# An antibody Fv against a Bacteroidota cupin

Target, a Bacteroidota cupin (possibly one domain of it): MNIEDHLKFKEGKPAVLTVRKTDQLTLLAIGLMKDQVLKKHKTAVPATLIVVKGAILFGLGGEKIPLTAHDVFQIPVNEIHHVKGMDSKNIFILLKENNTN

Starting Fv: VH: QVQLQQPGAELVKPGASVKLSCKASGYNFLLYYIHWVKQRPGRGLEWIGRIFPDDGETKYNEKFKSKATLTVDKPSSTAYMQLSSLTSEDSAVYYCARLNYYRNKGDGYWGQGTTVTVSS VL: QAVVTQESALTTSPGETVTLTCRSSTGSDELIRFGNWVQEKPDHLFTGLIGGTSNRVPGVPARFSGSLIGNKAALTITGAQTEDEAIYFCALFYNNQDVFGGGTKLTVL

The predicted pose of the binder on its target:
């Protein structure tokens, strides 16, 4: 499977592809066009972000954190964040470690 | 190659204002904060503030809030700091720097500094 | 009103391991999120060494490493060289601001 071929980039919403989902983990691929925003939210479980293509700005606690291809970022649990696409097409992987207890 | 270019010197009179420039090259100017730092002879460094070029958002050290104004010009990839109401205490070397604390990759690129001399 | 404290001076010898430290002088329990290190050589030549606590700036020699131990940032030079004689500033990032230390003058004899 090629992630970029399966991501449906469109106006109005980020592209989301569920790559794998089990009781222990959720693995997403997310695509953003330029200036497209993954809205403010927080994640209750540990999550790892990996940039595959392009550049994004990770907004966390009033900080703007640039992440480019091959950058890996550990998202703090329960902290409000958002993501903005900076290149024409931006792709990142989000790995969430689900609570098993 | 990341470069931040600053003019070498500015001579100014007390009570005047000066606008210092910092021209960035070798990277995407919009993605990174530009920080401004003051160094007086024989003293440490003082953080003045920062600006995010994409949206112009600023944060200032409270000590410098009424002294410094940070702006950018996106087309020229240039950051500016205006210092107002100059006194002898403003005579210093002023640096711009690209600093990033959250990446897993080191970031710490400094300009050569502009020496500001406030004299009557 | 946090003040960041560094050793004022340290002396080492070529080939030795030396550690420079950087902490808030207030004794506050405030979480220090990150520390940066910059080297100043004569005539105001500033070279960034470490960003994000432990990440070397591209081109910085591998003998420089950074860490955060408790509320104290550290710069370690493993196998100091004579050209490492310089002033080393740290910056601690907290409360969305950088606070610089007073600098450590490292002498390599």
């Amino acid at each position: 499977m090629n992630i970029e071929d399966h991501l449906k980039f469109k106006e109005g919403k980020p592209a989301v592809l569920t790559v794998r989902k089990t009781d222990q983990l959720t693995l997403l691929a997310i695509g953003l066009m330029k200036d497209q925003v993954l809205k403010k939210h927080k994640t209750a479980v540990p999550a790892t972000l990996i940039v595959v293509k392009g550049a994004i700005l990770f907004g966390l606690g009033g900080e703007k954190i640039p992440l480019t291809a091959h950058d890996v970022f550990q998202i703090p649990v329960n902290e409000i964040h958002h993501v903005k696409g900076m290149d024409s097409k931006n792709i990142f992987i989000l790995l969430k470690e689900n609570n098993t207890n | 190659q990341v470069q931040l270019q600053q003019p070498g010197a500015e001579l100014v009179k007390p009570g005047a204002s000066v606008k210092l420039s910092c021209k960035a090259s070798g990277y995407n100017f919009l993605l990174y904060y530009i920080h401004w730092v003051k160094q007086r002879p024989g003293r440490g460094l003082e953080w003045i503030g920062r600006i995010f070029p994409d949206d112009g958002e600023t944060k200032y050290n409270e000590k410098f809030k009424s002294k410094a104004t940070l702006t950018v010009d996106k087309p020229s990839s240039t950051a500016y700091m205006q210092l107002s109401s100059l006194t002898s205490e403003d005579s210093a070397v002023y640096y711009c720097a690209r600093l990033n604390y959250y990446r897993n990759k080191g970031d710490g690129y400094w300009g050569q500094g502009t020496t500001v001399t406030v004299s009557s | 009103q946090a003040v960041v404290t560094q050793e004022s001076a340290l002396t080492t010898s070529p080939g030795e391991t030396v550690t420079l430290t950087c902490r808030s002088s207030t004794g506050s329990d405030e979480l220090i999120r990150f520390g940066n290190w910059v080297q100043e050589k004569p005539d105001h030549l500033f070279t960034g060494l470490i960003g994000g606590t432990s990440n070397r700036v591209p081109g910085v020699p591998a003998r420089f490493s950074g860490s955060l131990i408790g509320n104290k940032a550290a710069l370690t030079i493993t196998g100091a060289q004579t050209e490492d004689e310089a002033i080393y500033f740290c910056a601690l990032f907290y409360n969305n601001q950088d606070v610089f230390g007073g600098g450590t003058k490292l002498t390599v004899l």

The site is mostly β-strand, with hydrophobic L57, I65 and P66 among charged E63, K64, D71 and K84, and M86 in an adjoining loop. Antibody residues carry H: (heavy) or L: (light), target residues have no prefix, and numbering is sequential along each chain. All structures and binding effects are computed, not measured.

## CDR-H1 and the strand from E63 to P66

Step 1. Due to H:Y32→V and H:D54→M, the predicted interaction is severely undermined. H:Y32 originally rests against P66, and H:D54 forms a salt bridge with K84. The variant cannot be placed reliably, so its contacts are unknown.

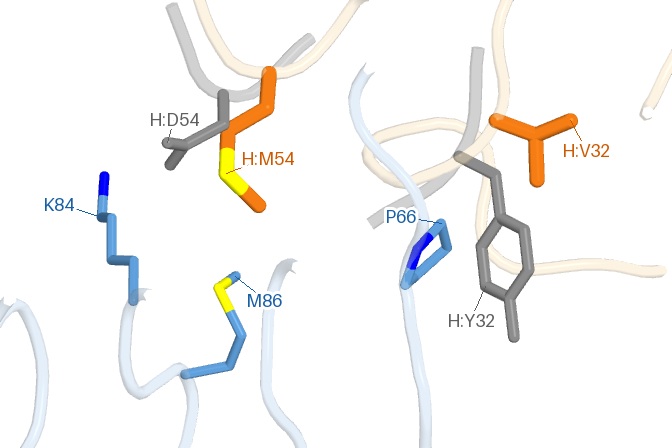
H:D54→M and H:Y32→V with P66, K84 and M86; in close-ups, old side chains are gray, new ones orange and target residues blue. Dashes in these pictures mark polar contacts in a single prediction; the text follows the consensus of the predictions, so the two can differ.

Step 2. For this binder, combining H:Y33→F and H:R103→Y hinders predicted binding. Phenylalanine still lies against K64 but lacks the hydroxyl for a hydrogen bond to its backbone. H:Y103 only grazes P66, the D71 salt bridge passes from H:R103 to H:K105, and H:L31 leaves L57.

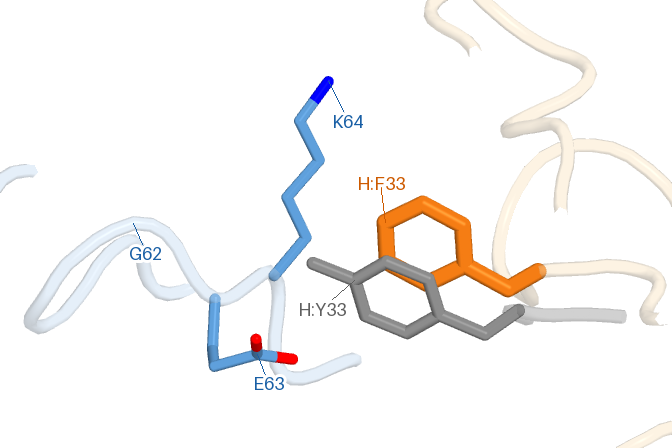
H:Y33→F with G62, E63 and K64.

Step 3. Per the model, binding after H:L31→Q, H:R103→Q and L:R33→K moves downward. Polar H:Q31 keeps M86 but loses L57, plausibly a poorer match for this hydrophobic patch. H:K105 again takes over D71, and the faint light-chain contact with E79 disappears.

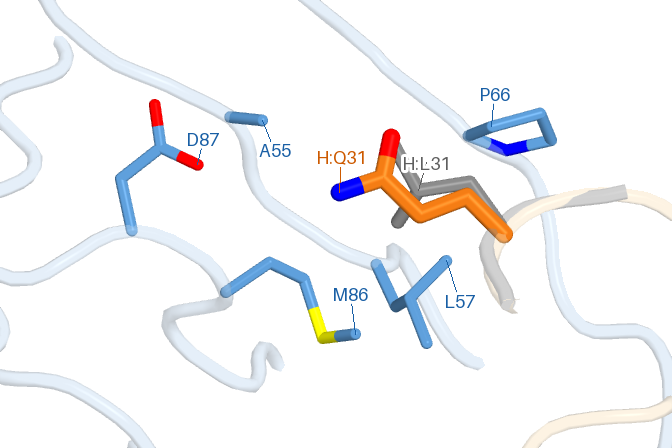
H:L31→Q with L57, P66 and M86.

Step 4. Judged against the best design so far, the H:Y32→G, H:Y33→L variant's predicted hold is looser. Glycine has no side chain to cover P66, and leucine scarcely reaches K64 and loses the backbone hydrogen bond. H:L31 picks up P66, apparently without compensating for the two rings.

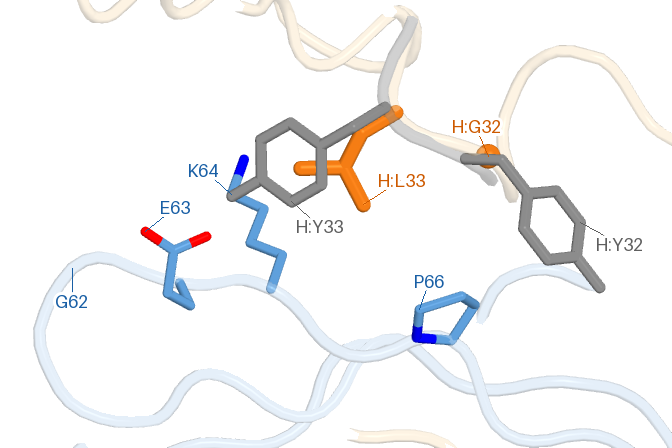
H:Y33→L and H:Y32→G with E63, K64 and P66.

Step 5. With H:Y33→M and H:F52→K, the prediction is reduced binding. Methionine loses K64, while lysine trades the ring's packing against L57 and K64 for a hydrogen bond to the G62 backbone. The Fv shifts, gaining contacts with A55, P66 and D87 but breaking the salt bridges from H:R50 to E63 and H:E57 to K64.

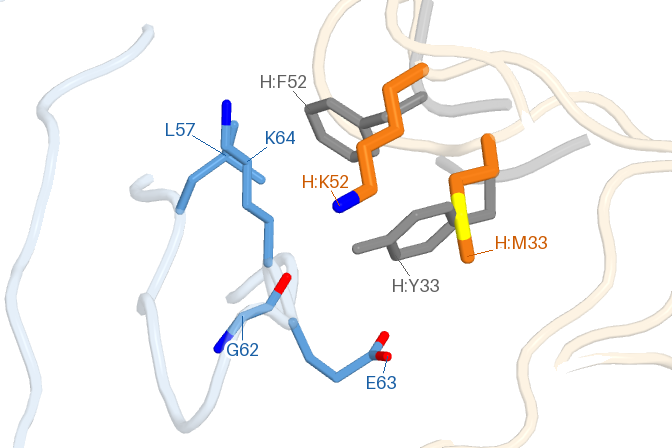
H:F52→K and H:Y33→M with L57, G62 and K64.

## The hydrophobic patches and their charged neighbours

Step 6. After H:L31→I and H:R103→S, the predicted interaction is essentially undisturbed. Isoleucine stays hydrophobic, keeping L57 and exchanging M86 for P66. Serine makes no lasting contact, but H:K105 pairs with D71, suggesting that H:R103 is dispensable.

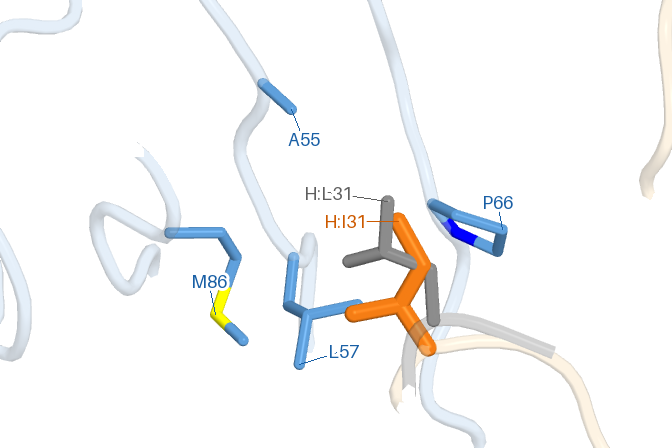
H:L31→I with L57, P66 and M86.

Step 7. For this binder, pairing H:Y32→W with H:D55→E hinders modelled binding. Tryptophan still covers P66, and glutamate keeps the K64 salt bridge while adding packing there. These contacts do not explain the decline.

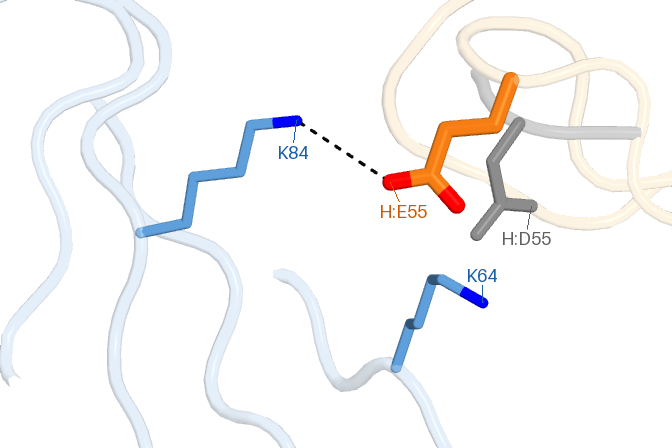
H:D55→E with K64 and K84.

Step 8. Per the model, binding after H:D54→E and H:Y102→F moves neither up nor down. Phenylalanine retains E63 and I65 and adds L60, so the hydroxyl seems unnecessary. Glutamate keeps K84 and reaches M86 but approaches the like-charged D35. Elsewhere, H:K105 gains D71 and H:L31 loses L57; gains and losses may cancel.

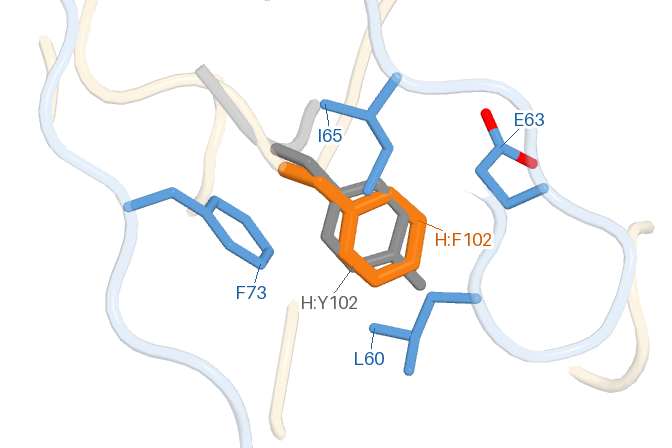
H:Y102→F with L60, E63 and I65.

Step 9. Judged against the best design so far, the H:R50→Y, H:D55→W, H:N104→V variant's predicted hold is far looser. No dependable pose emerges. H:N104 only brushes V72 beforehand, so removing the charges that pair with E63 and K64 is the likelier cause.

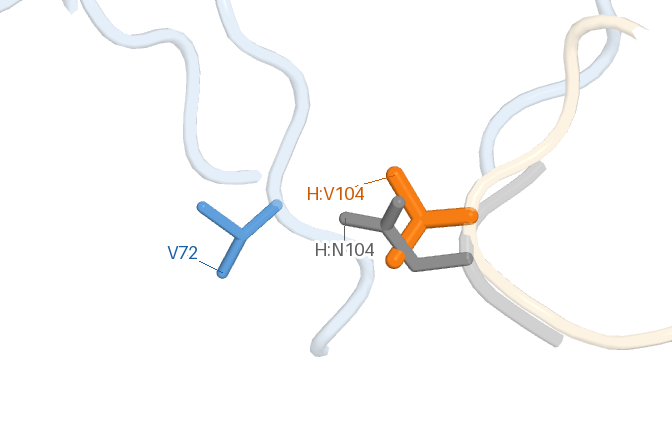
H:N104→V with V72, the variant laid onto the earlier design's pose.

Step 10. With H:Y102→H, H:R103→P and L:R33→N, the model predicts reduced binding. The smaller histidine ring keeps I65 but loses E63. Neither other new residue holds a contact, and H:K105 takes D71. Proline may also constrain CDR-H3 unfavorably.

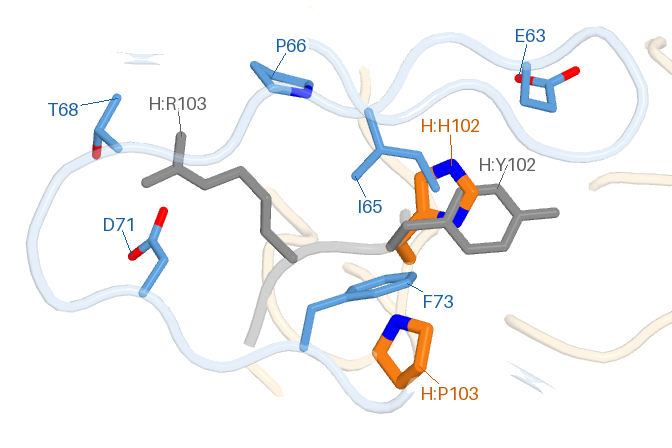
H:Y102→H and H:R103→P with E63, I65 and D71.

## The M86–D87 loop and the central strand

Step 11. Due to H:N28→R, H:Y33→E and L:F93→K, the predicted interaction is reinforced. Arginine reaches D87, forming a salt bridge where asparagine had no steady partner. L:K93 still lies against E63 and now pairs with its charge, replacing H:R50 in that role. H:K105 gains D71, and H:D54 meets L57 but nears D35. The new charge pairs plausibly outweigh the K64 contacts that H:E33 gives up. All three replacements carry forward into the new best design so far.

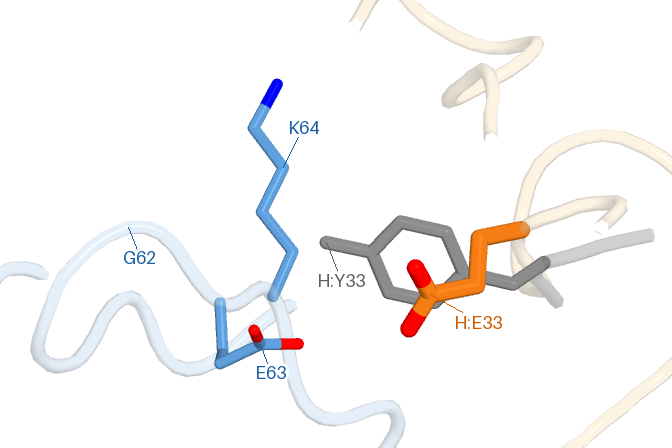
H:Y33→E with G62, E63 and K64.

Step 12. For this binder, combining H:R28→S and H:L31→F hinders predicted binding. Phenylalanine spreads over A55, I56, P66 and T68 as well as L57 and M86, and H:K105 hydrogen-bonds to T68. Serine, however, loses D87. Either that salt bridge matters more than the added packing, or the ring fits poorly.

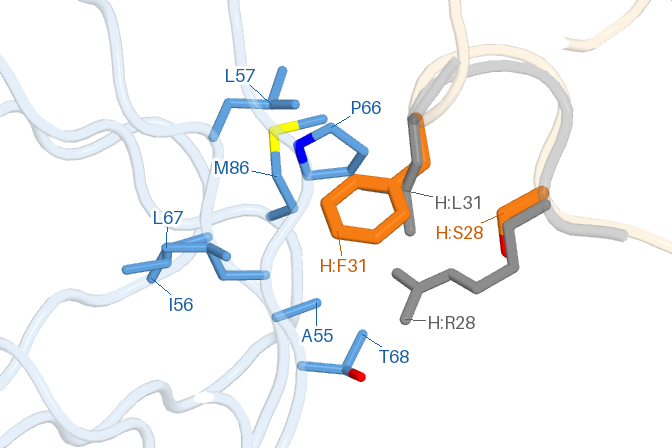
H:L31→F and H:R28→S with A55, L57, P66 and M86.

Step 13. Per the model, binding after H:L31→H and H:F52→D moves sharply downward. The variant's placement is uncertain. Both replacements remove hydrophobic side chains, from L57 and M86 and from E63 and K64 respectively, and aspartate could be repelled by E63.

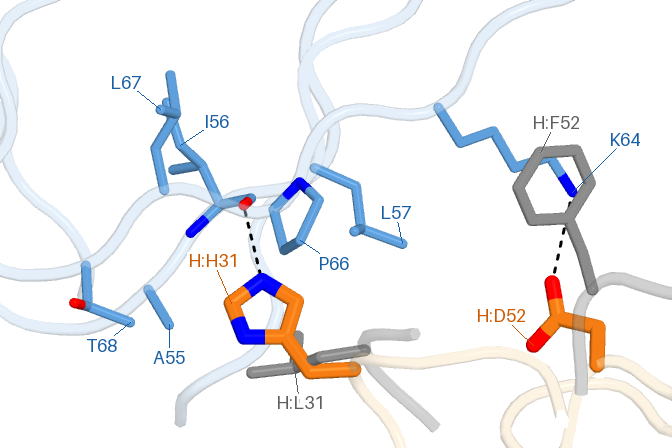
H:L31→H and H:F52→D with L57, K64 and P66.

Step 14. Judged against the best design so far, the H:L31→Q, H:D55→E, H:Y102→H variant's predicted hold is much looser. Glutamine loses M86 but touches L57 and P66 and hydrogen-bonds to the I56 and L67 backbones. Glutamate pairs with both K64 and K84, and histidine keeps I65. The contacts leave so large a decline unexplained, although each replacement also appears in an earlier losing variant.

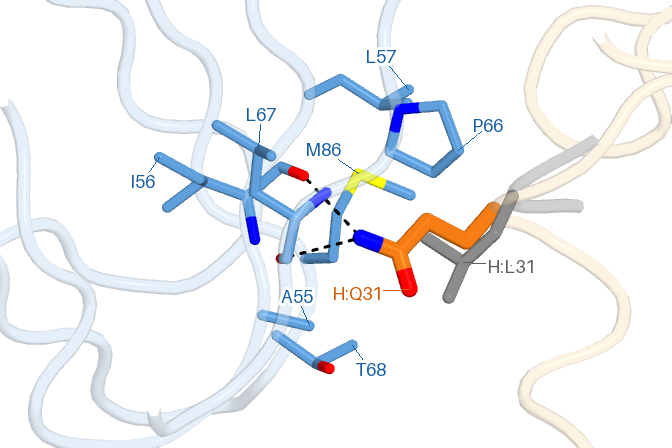
H:L31→Q with I56, L57, P66 and L67.

## CDR-H3, CDR-H2 and the flanking strands

Step 15. With H:E33→Y and H:N104→Q, the prediction is enhanced binding. The restored tyrosine regains its packing and backbone hydrogen bond at K64. Where asparagine only skims L67, the longer glutamine lies against F73 and Q74 and hydrogen-bonds to the Q74 backbone. H:R50 returns from the G62 backbone to E63, and H:D54 withdraws from D35 and L57. Both replacements carry forward, with their separate contributions unresolved.

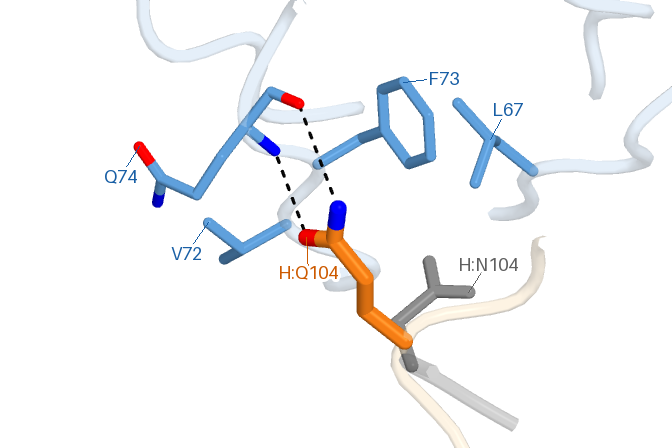
H:N104→Q with L67, F73 and Q74.

Step 16. Due to H:R28→K, H:D54→G and H:Y102→W, the predicted interaction is undermined. Lysine keeps its charge yet hardly reaches D87, and glycine drops marginal contacts with K84 and M86. Tryptophan retains L60 and I65, trading E63 for F73 and P76. As in step 12, broader packing accompanies a lost D87 salt bridge, a plausible cause of the decline.

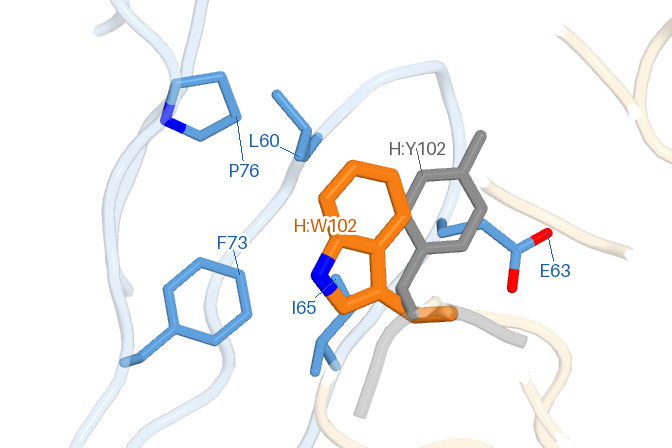
H:Y102→W with L60, I65, F73 and P76.

Step 17. For this binder, combining H:F52→V, H:D54→N and H:D55→E greatly hinders predicted binding. Asparagine hydrogen-bonds to K84 and meets M86, glutamate pairs with K64 and K84, and H:R103 gains D71. But valine loses L57 and K64, and H:Q104 loses its packing against F73 and Q74, suggesting that added polar contacts cannot replace this packing.

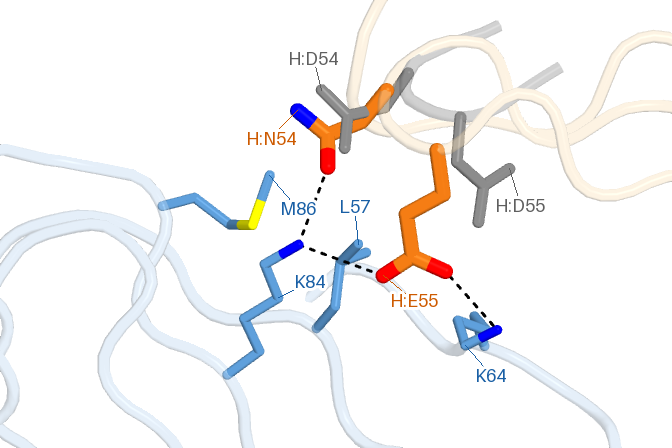
H:D55→E and H:D54→N with L57, K64, K84 and M86.

## What the target wants from a binder

The best design overall comes from step 15. It differs from the start by H:N28→R, H:N104→Q and L:F93→K, with stronger predicted binding and a confidently modelled interface.

Final Fv: VH: QVQLQQPGAELVKPGASVKLSCKASGYRFLLYYIHWVKQRPGRGLEWIGRIFPDDGETKYNEKFKSKATLTVDKPSSTAYMQLSSLTSEDSAVYYCARLNYYRQKGDGYWGQGTTVTVSS VL: QAVVTQESALTTSPGETVTLTCRSSTGSDELIRFGNWVQEKPDHLFTGLIGGTSNRVPGVPARFSGSLIGNKAALTITGAQTEDEAIYFCALKYNNQDVFGGGTKLTVL

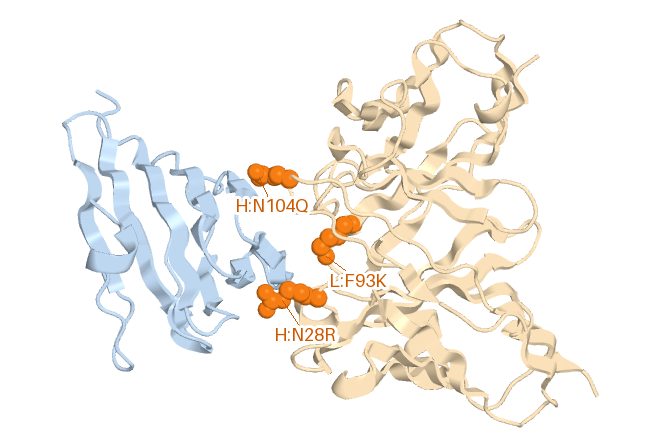
The final complex, with the target pale blue, the binder pale orange and side chains that differ from the start as orange spheres.

No replacement is tested alone, so individual preferences are inferences. The predictions favor surrounding K64 with the rings of H:Y33 and H:F52 and the acids H:D55 and H:E57, although H:Y33 can be lost alongside gains elsewhere. They favor positive charges opposite the target's acids: H:R50 and L:K93 at E63, and H:R28 at D87.

The favored packing comes from leucine or isoleucine at H:31 near L57 and M86, H:Y32 on P66, and tyrosine or phenylalanine at H:102 over L60, E63 and I65. H:Q104 extends the interface to F73 and Q74. H:R103 appears replaceable, probably because H:K105 can serve D71.

The predictions disfavor every variant that replaces H:Y32, H:F52, H:D55 or H:R28, removes the acid at H:54, or puts a polar residue at H:31. Larger rings at H:31, H:32 and H:102 also occur only in losing variants, so extra bulk or extra contacts alone are a poor guide to this site.